The target was the ChsH2 rubredoxin-like zinc ribbon domain-containing protein from Pseudomonadota.

Target sequence: MEKLFVQKCSNCNKFTFPKKYFCSECGNTEFEAISINEGKVEEISVIRHMLGQKDWKPRKIANIKTALGIYITAGIEDAAQVGDALYIYSDNGAPIGKLIEEK

Starting minibinder sequence: QNREFEEALRLAEEMLKIVKGAKSAREDVQEMKSDLKRAYGKLSDEELKEFIKVFYEMIKIYKKLLQ

In silico complex, binder last:
Amino acid sequence: MEKLFVQKCSNCNKFTFPKKYFCSECGNTEFEAISINEGKVEEISVIRHMLGQKDWKPRKIANIKTALGIYITAGIEDAAQVGDALYIYSDNGAPIGKLIEEK
Amino acid sequence: QNREFEEALRLAEEMLKIVKGAKSAREDVQEMKSDLKRAYGKLSDEELKEFIKVFYEMIKIYKKLLQ
């Protein structure tokens, strides 16, 4: 599993994801990559359609509060619920959350 | 150049419709769209070309979440 990185503006310290050409807050173009690997489900949405796809299945995505206190959008498994702790990783750039298994 | 901007803007609008019900994704795409408009009015042609490359990488991430 690949590590997920968020970007911290070198000028104003605003965190952003996905990577941007310039900081939306201050316009600075330099960032520091910071890895994250844990968060909690804050809000869940089900995306029910993609135009032009005949066999498209609903997708579950979530607003995740990360350990850094910032929020990201990630794909999550069907079993995940609001309040669940997730392991966060990158799947070819896409943030994915998996339930943390205790035991 | 105007064509690249207009196509990028159209893709952002299309993505916004897809993620409309997902608050965090909607907010992310709205910010991307706002940044694109600011880039068009501020960046040189060469800089805008690089901005649009990064912009397309961001769009790819959201499309992959929906696969």

All structures were predicted, and every effect on binding was computed from them rather than measured.

## Positions 31 and 62

With aspartate in place of Glu31 and arginine in place of Tyr62, the binder ranked far worse than the starting design. Glu31 had formed salt bridges with target Lys14 and Lys20, and Tyr62 had rested on target Pro18. The variant could not be placed reliably, so either the shorter acid or the lost ring may have been responsible.

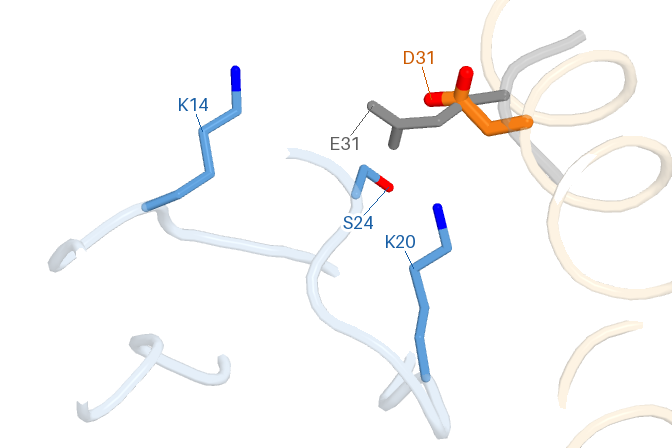
Aspartate (orange) in place of Glu31 (gray), with target Lys14, Lys20 and Ser24 (blue). Here and below, any dashes link polar atoms that lie close in one sampled model; a bond that most other predictions lack is treated as absent in the text.

## Position 58

Glutamine in place of Met58 improved the modelled interface greatly, and this variant became the current lead. Methionine had lain against target Pro18, Lys19 and Lys20, whereas glutamine kept only the proline contact. A polar amide may suit the neighbouring lysines better, though the contacts alone did not explain the gain.

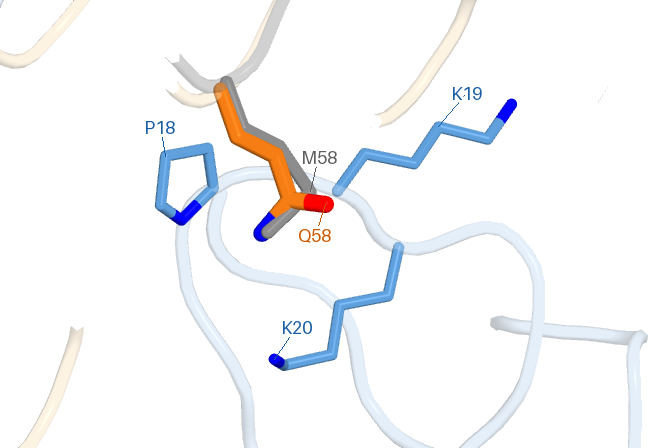
Glutamine in place of Met58, with target Pro18, Lys19 and Lys20.

## Positions 35 and 64

Isoleucine in place of Asp35, with arginine in place of Lys64, ranked far worse than the current lead, and no dependable binding mode emerged. Asp35 had paired with target Lys20 and hydrogen-bonded to target Ser24, which isoleucine's side chain cannot do. Lys64 had touched target Ala94, however, and neither swap could be singled out.

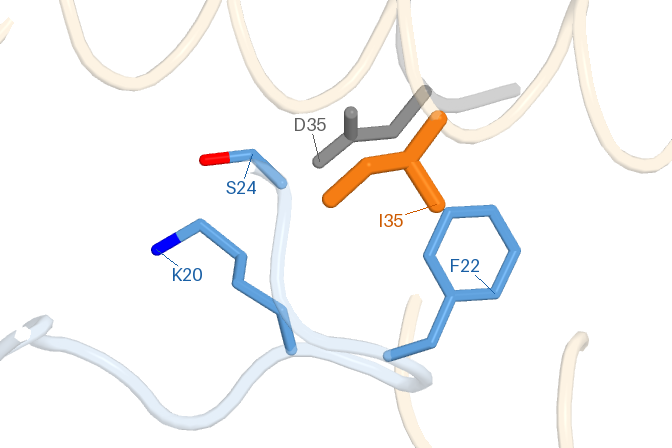
Isoleucine in place of Asp35, with target Lys20, Phe22 and Ser24.

## Positions 32 and 61

A variant with glutamine in place of Met32 and leucine in place of Ile61 was predicted to bind much more weakly. Gln32 leaned more fully on target Lys20, while binder residue 61 exchanged target Phe17 and Pro18 for Pro95. Binder Ser24 and Asp28 lost their hydrogen bonds to target Thr73, suggesting a shift that new polar contacts elsewhere did not offset.

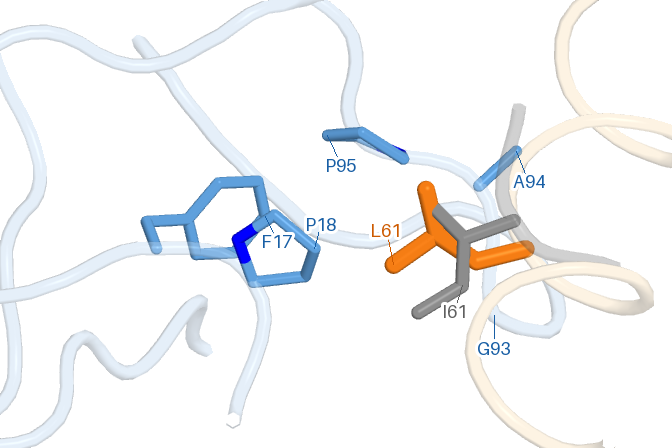
Leucine in place of Ile61, with target Phe17, Pro18 and Pro95.

## Position 18

Phenylalanine in place of Ile18 left the ranking essentially unchanged and was not kept. Isoleucine had only grazed target Ile47 and Met50, and the larger ring reached target His49 and Leu51. Extra packing here apparently added little.

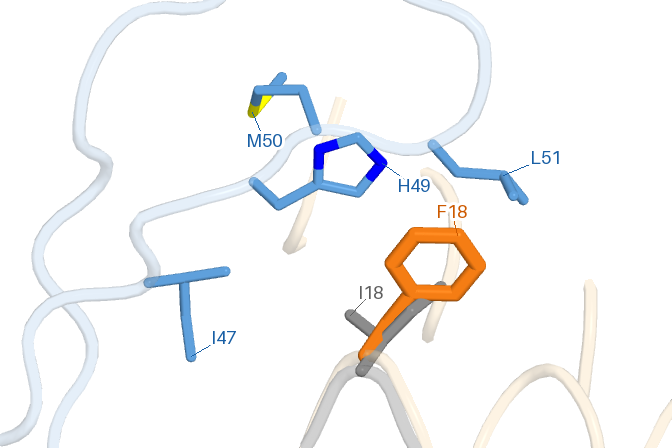
Phenylalanine in place of Ile18, with target Ile47, His49, Met50 and Leu51.

## Positions 61 and 67

With asparagine in place of Ile61 and methionine in place of Gln67, the modelled interface deteriorated sharply. Met67 kept the backbone hydrogen bond to target Arg59 and reached target Met50, but Asn61 met target Gly93 instead of Phe17 and Pro18. Binder Tyr62 also left that proline, so uncovering this nonpolar patch was a plausible cause.

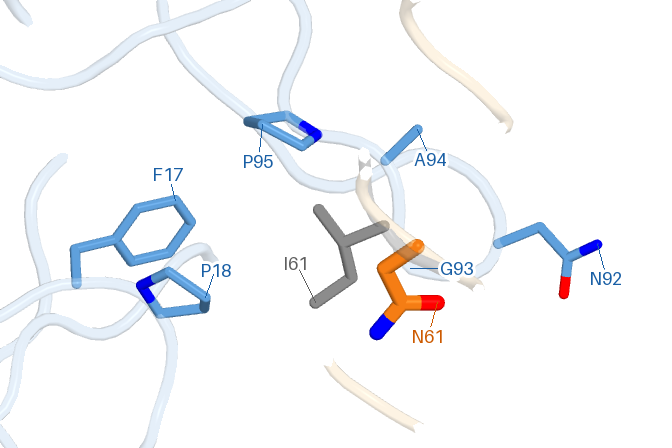
Asparagine in place of Ile61, with target Phe17, Pro18 and Gly93.

## Position 39

Leucine in place of Ala39 ranked far worse. Both side chains touched target Phe22, but binder Leu43 now lost its contact with target Tyr21. The added bulk probably disturbed the fit around these aromatic rings, outweighing a new hydrogen bond from binder Glu31 to target Ser24.

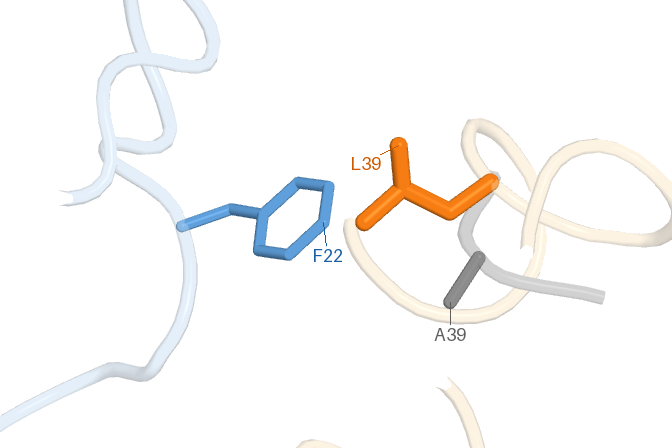
Leucine in place of Ala39, with target Phe22.

## Positions 27 and 67

Arginine in place of Glu27 and asparagine in place of Gln67 weakened predicted binding. Glu27 had made no lasting contact, and arginine merely brushed target Asn63, Tyr71 and Thr73. Asn67 preserved the backbone bond to target Arg59. Binder Asp35 no longer nestled against target Ser24, but the contacts offered no clear explanation.

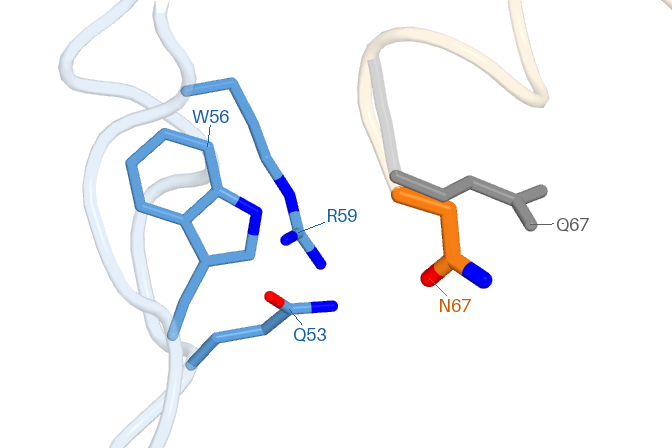
Asparagine in place of Gln67, with target Gln53, Trp56 and Arg59.

## Positions 47 and 61

The variant carrying asparagine in place of Glu47 and lysine in place of Ile61 ranked far worse, and its position on the target was uncertain. Glu47 had only skimmed target Tyr21, so the likelier cause was a charge where isoleucine had covered target Phe17 and Pro18.

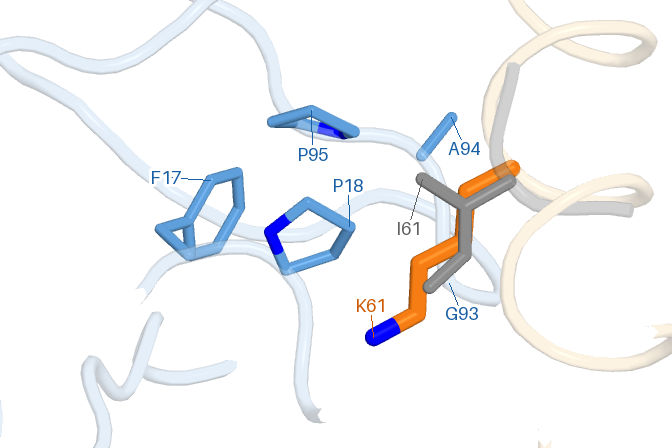
Lysine in place of Ile61, with target Phe17, Pro18 and Pro95.

## Positions 51 and 61

Tyrosine in place of Phe51, together with glutamate in place of Ile61, ranked far worse and gave no trustworthy complex. Phe51 had sat against target Tyr21 and Phe22, and binder Ile61 against target Phe17 and Pro18. Both swaps brought polar groups to nonpolar contacts, where shedding water was presumably costly.

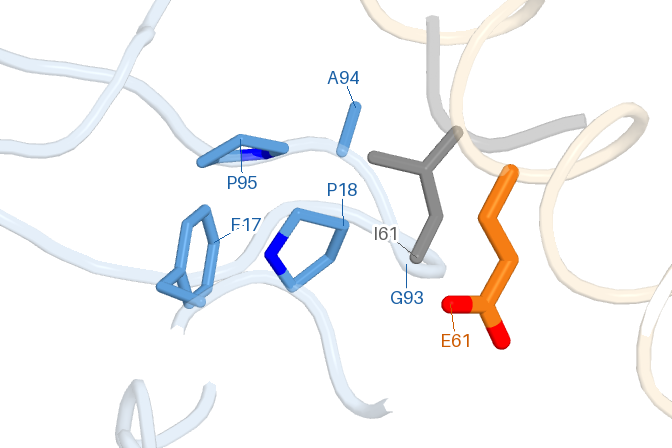
Glutamate in place of Ile61, with target Phe17, Pro18 and Pro95.

## Positions 24 and 31

With leucine in place of Ser24 and tryptophan in place of Glu31, the binder was predicted to bind more weakly. Leu24 lay against target Glu43, Ala62 and Asn63 but gave up serine's hydrogen bond to target Thr73. Trp31 forfeited the salt bridges to target Lys14 and Lys20, and binder Asp35 lost its own to Lys20. Nonpolar bulk seemed a poor substitute for this polar network.

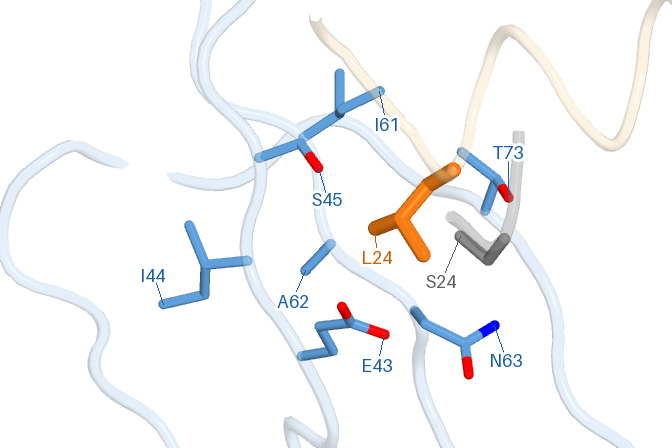
Leucine in place of binder Ser24, with target Glu43, Ala62, Asn63 and Thr73.

## Positions 35 and 63

Leucine in place of Asp35 and tyrosine in place of Lys63 ranked about level with the current lead, which was retained. Leu35 stayed against target Lys20, Phe22 and Ser24 without aspartate's polar bonds, while binder residue 63 made no consistent contact in either form. The acid at 35 therefore appeared dispensable, and its loss alone was unlikely to explain the earlier isoleucine variant.

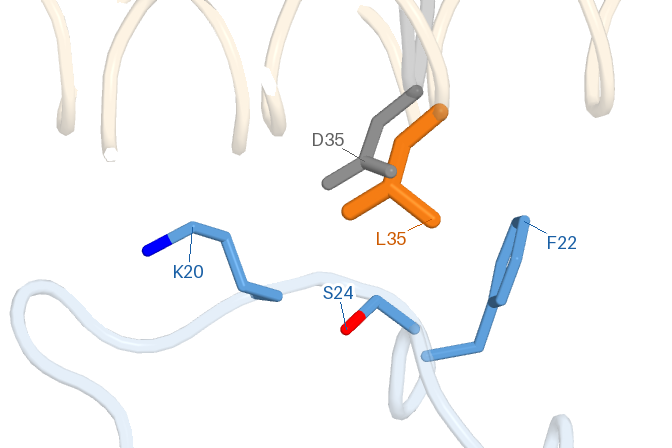
Leucine in place of Asp35, with target Lys20, Phe22 and Ser24.

## Positions 18 and 23

With arginine in place of both Ile18 and Lys23, the modelled interface improved, and both swaps joined Gln58 in the current lead. Binder residue 18 stayed at the fringe, near target Ile47. Lys23 had scarcely reached target Glu43, whereas Arg23 formed a salt bridge with it. That pairing may have helped, although the swaps were not tested separately.

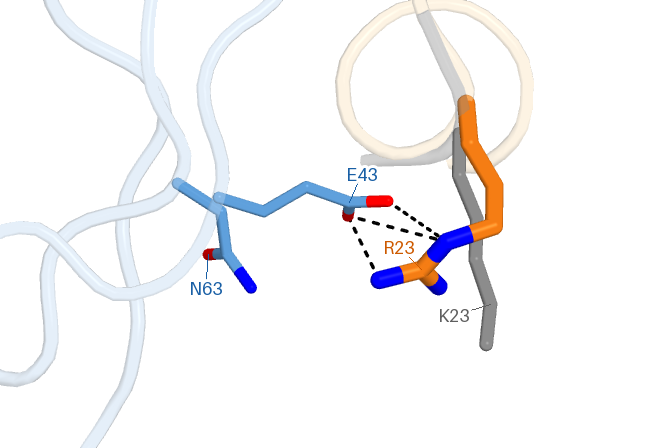
Arginine in place of Lys23, with target Glu43 and Asn63.

## Positions 54 and 64

Glutamate in place of both Val54 and Lys64 ranked worse. Glu54 kept valine's contact with target Tyr21 but lost Lys20, and Glu64 kept target Asn92 but lost Ala94. Reduced packing could account for this, as could an acid placed near target Asp91.

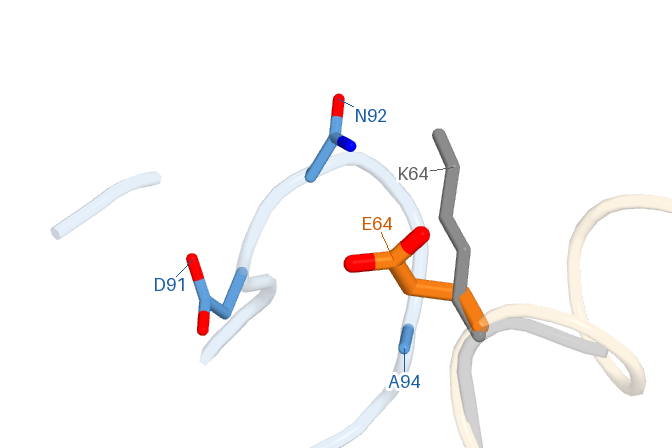
Glutamate in place of Lys64, with target Asp91, Asn92 and Ala94.

## Positions 22 and 28

A variant with glutamine in place of Ala22 and asparagine in place of Asp28 was predicted to bind more tightly and became the current lead. Gln22 kept alanine's contact with target Ile61, reached target Thr73 and hydrogen-bonded to target Ser45. Binder residue 28 moved its hydrogen bond from target Thr73 to Lys20, and binder Ser24 gained one to target Asn63. Together the swaps seemed to fit this stretch more closely to the target's strands.

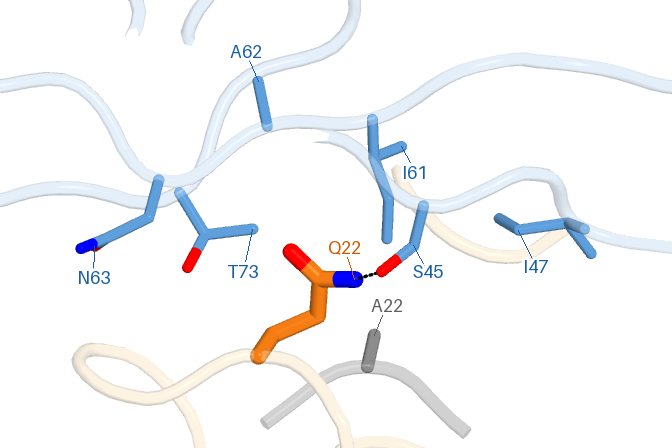
Glutamine in place of Ala22, with target Ser45, Ile61 and Thr73.

## Positions 25 and 67

With threonine in place of Ala25 and aspartate in place of Gln67, the modelled interface deteriorated. Ala25 had bonded to target Thr73 through its backbone, and Thr25 hydrogen-bonded to target Asn63 as well as Thr73. However, binder Gln22 lost contact with that target threonine, and binder Ser24 lost its bond to Asn63, perhaps through crowding. Asp67 kept the backbone bond to target Arg59, but its charge may also have mattered.

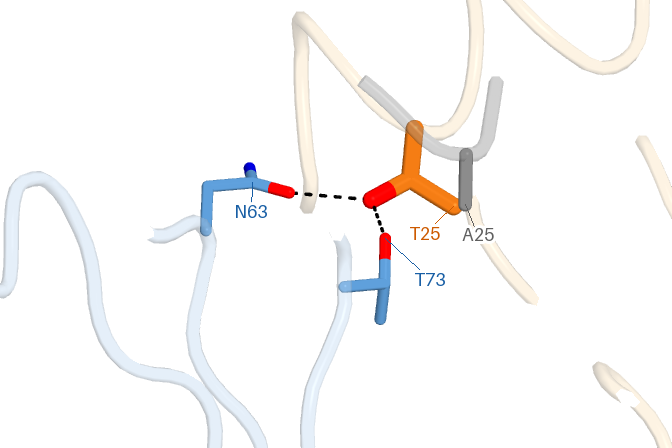
Threonine in place of Ala25, with target Asn63 and Thr73.

## Positions 23 and 54

Glutamine in place of Arg23 and methionine in place of Val54 ranked worse. In the current lead Arg23 only grazed target Glu43 and Asn63, as did glutamine. Met54 added target Lys19 to valine's contacts, but binder Glu31 packed less against target Lys20, and binder Asp35 left target Ser24. The longer side chain may have displaced the binder's neighbouring helix.

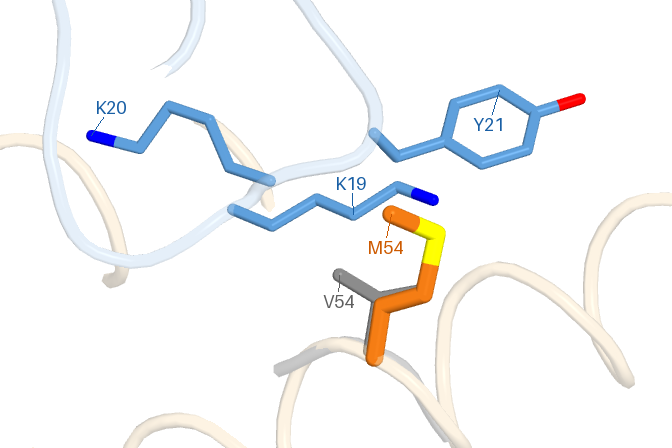
Methionine in place of Val54, with target Lys19, Lys20 and Tyr21.

## Positions 43 and 65

Lysine in place of Leu43 and proline in place of Leu65 ranked far worse, with no settled binding mode. Leu43 had covered target Tyr21 and Phe22. Leu65 had lain against target Thr73, Ala74, Ala94 and Pro95, with its backbone bonded to target Arg59. Either a charge beside the aromatic pair or a proline distorting the helix could have been disruptive.

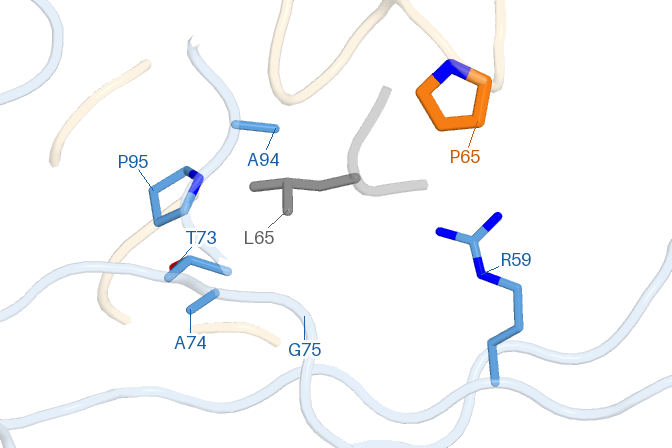
Proline in place of Leu65, laid onto the earlier design's pose, with target Arg59, Thr73, Ala74, Ala94 and Pro95.

## The resulting design

The best design overall combined Arg18, Gln22, Arg23, Asn28 and Gln58. It ranked far better than the start, and its interface was predicted with confidence.

Final sequence: QNREFEEALRLAEEMLKRVKGQRSARENVQEMKSDLKRAYGKLSDEELKEFIKVFYEQIKIYKKLLQ

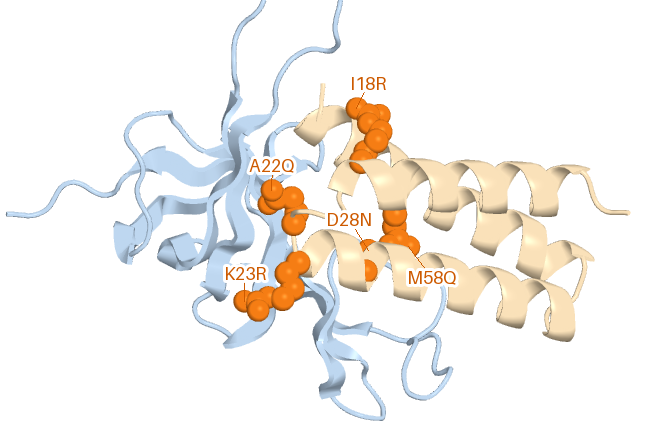
The final complex, with the target pale blue, the binder pale orange and side chains that differ from the start as orange spheres.

The predictions favored nonpolar binder residues over the target's nonpolar patches: Leu43 and Phe51 on target Tyr21 and Phe22, Ile61 and Tyr62 on target Pro18, and Leu65 on target Ala74, Ala94 and Pro95. Near target Lys20 they favored polar partners, most clearly Gln58, alongside Asn28 and Glu31, although position 35 accepted leucine as well as aspartate. Along the target's strands they favored hydrogen bonding from binder Gln22 and Ser24, possibly helped by Arg23, while the binder's C-terminal backbone held target Arg59.

The clearest thing to avoid was bulk at binder position 39, where alanine ranked far above leucine. Every variant that replaced binder Ile61, even with leucine, ranked far worse, though each carried a second swap. With the same caveat, the predictions favored keeping alanine at 25, valine at 54 and lysine at 64, and avoiding a charge at 43 or proline at 65.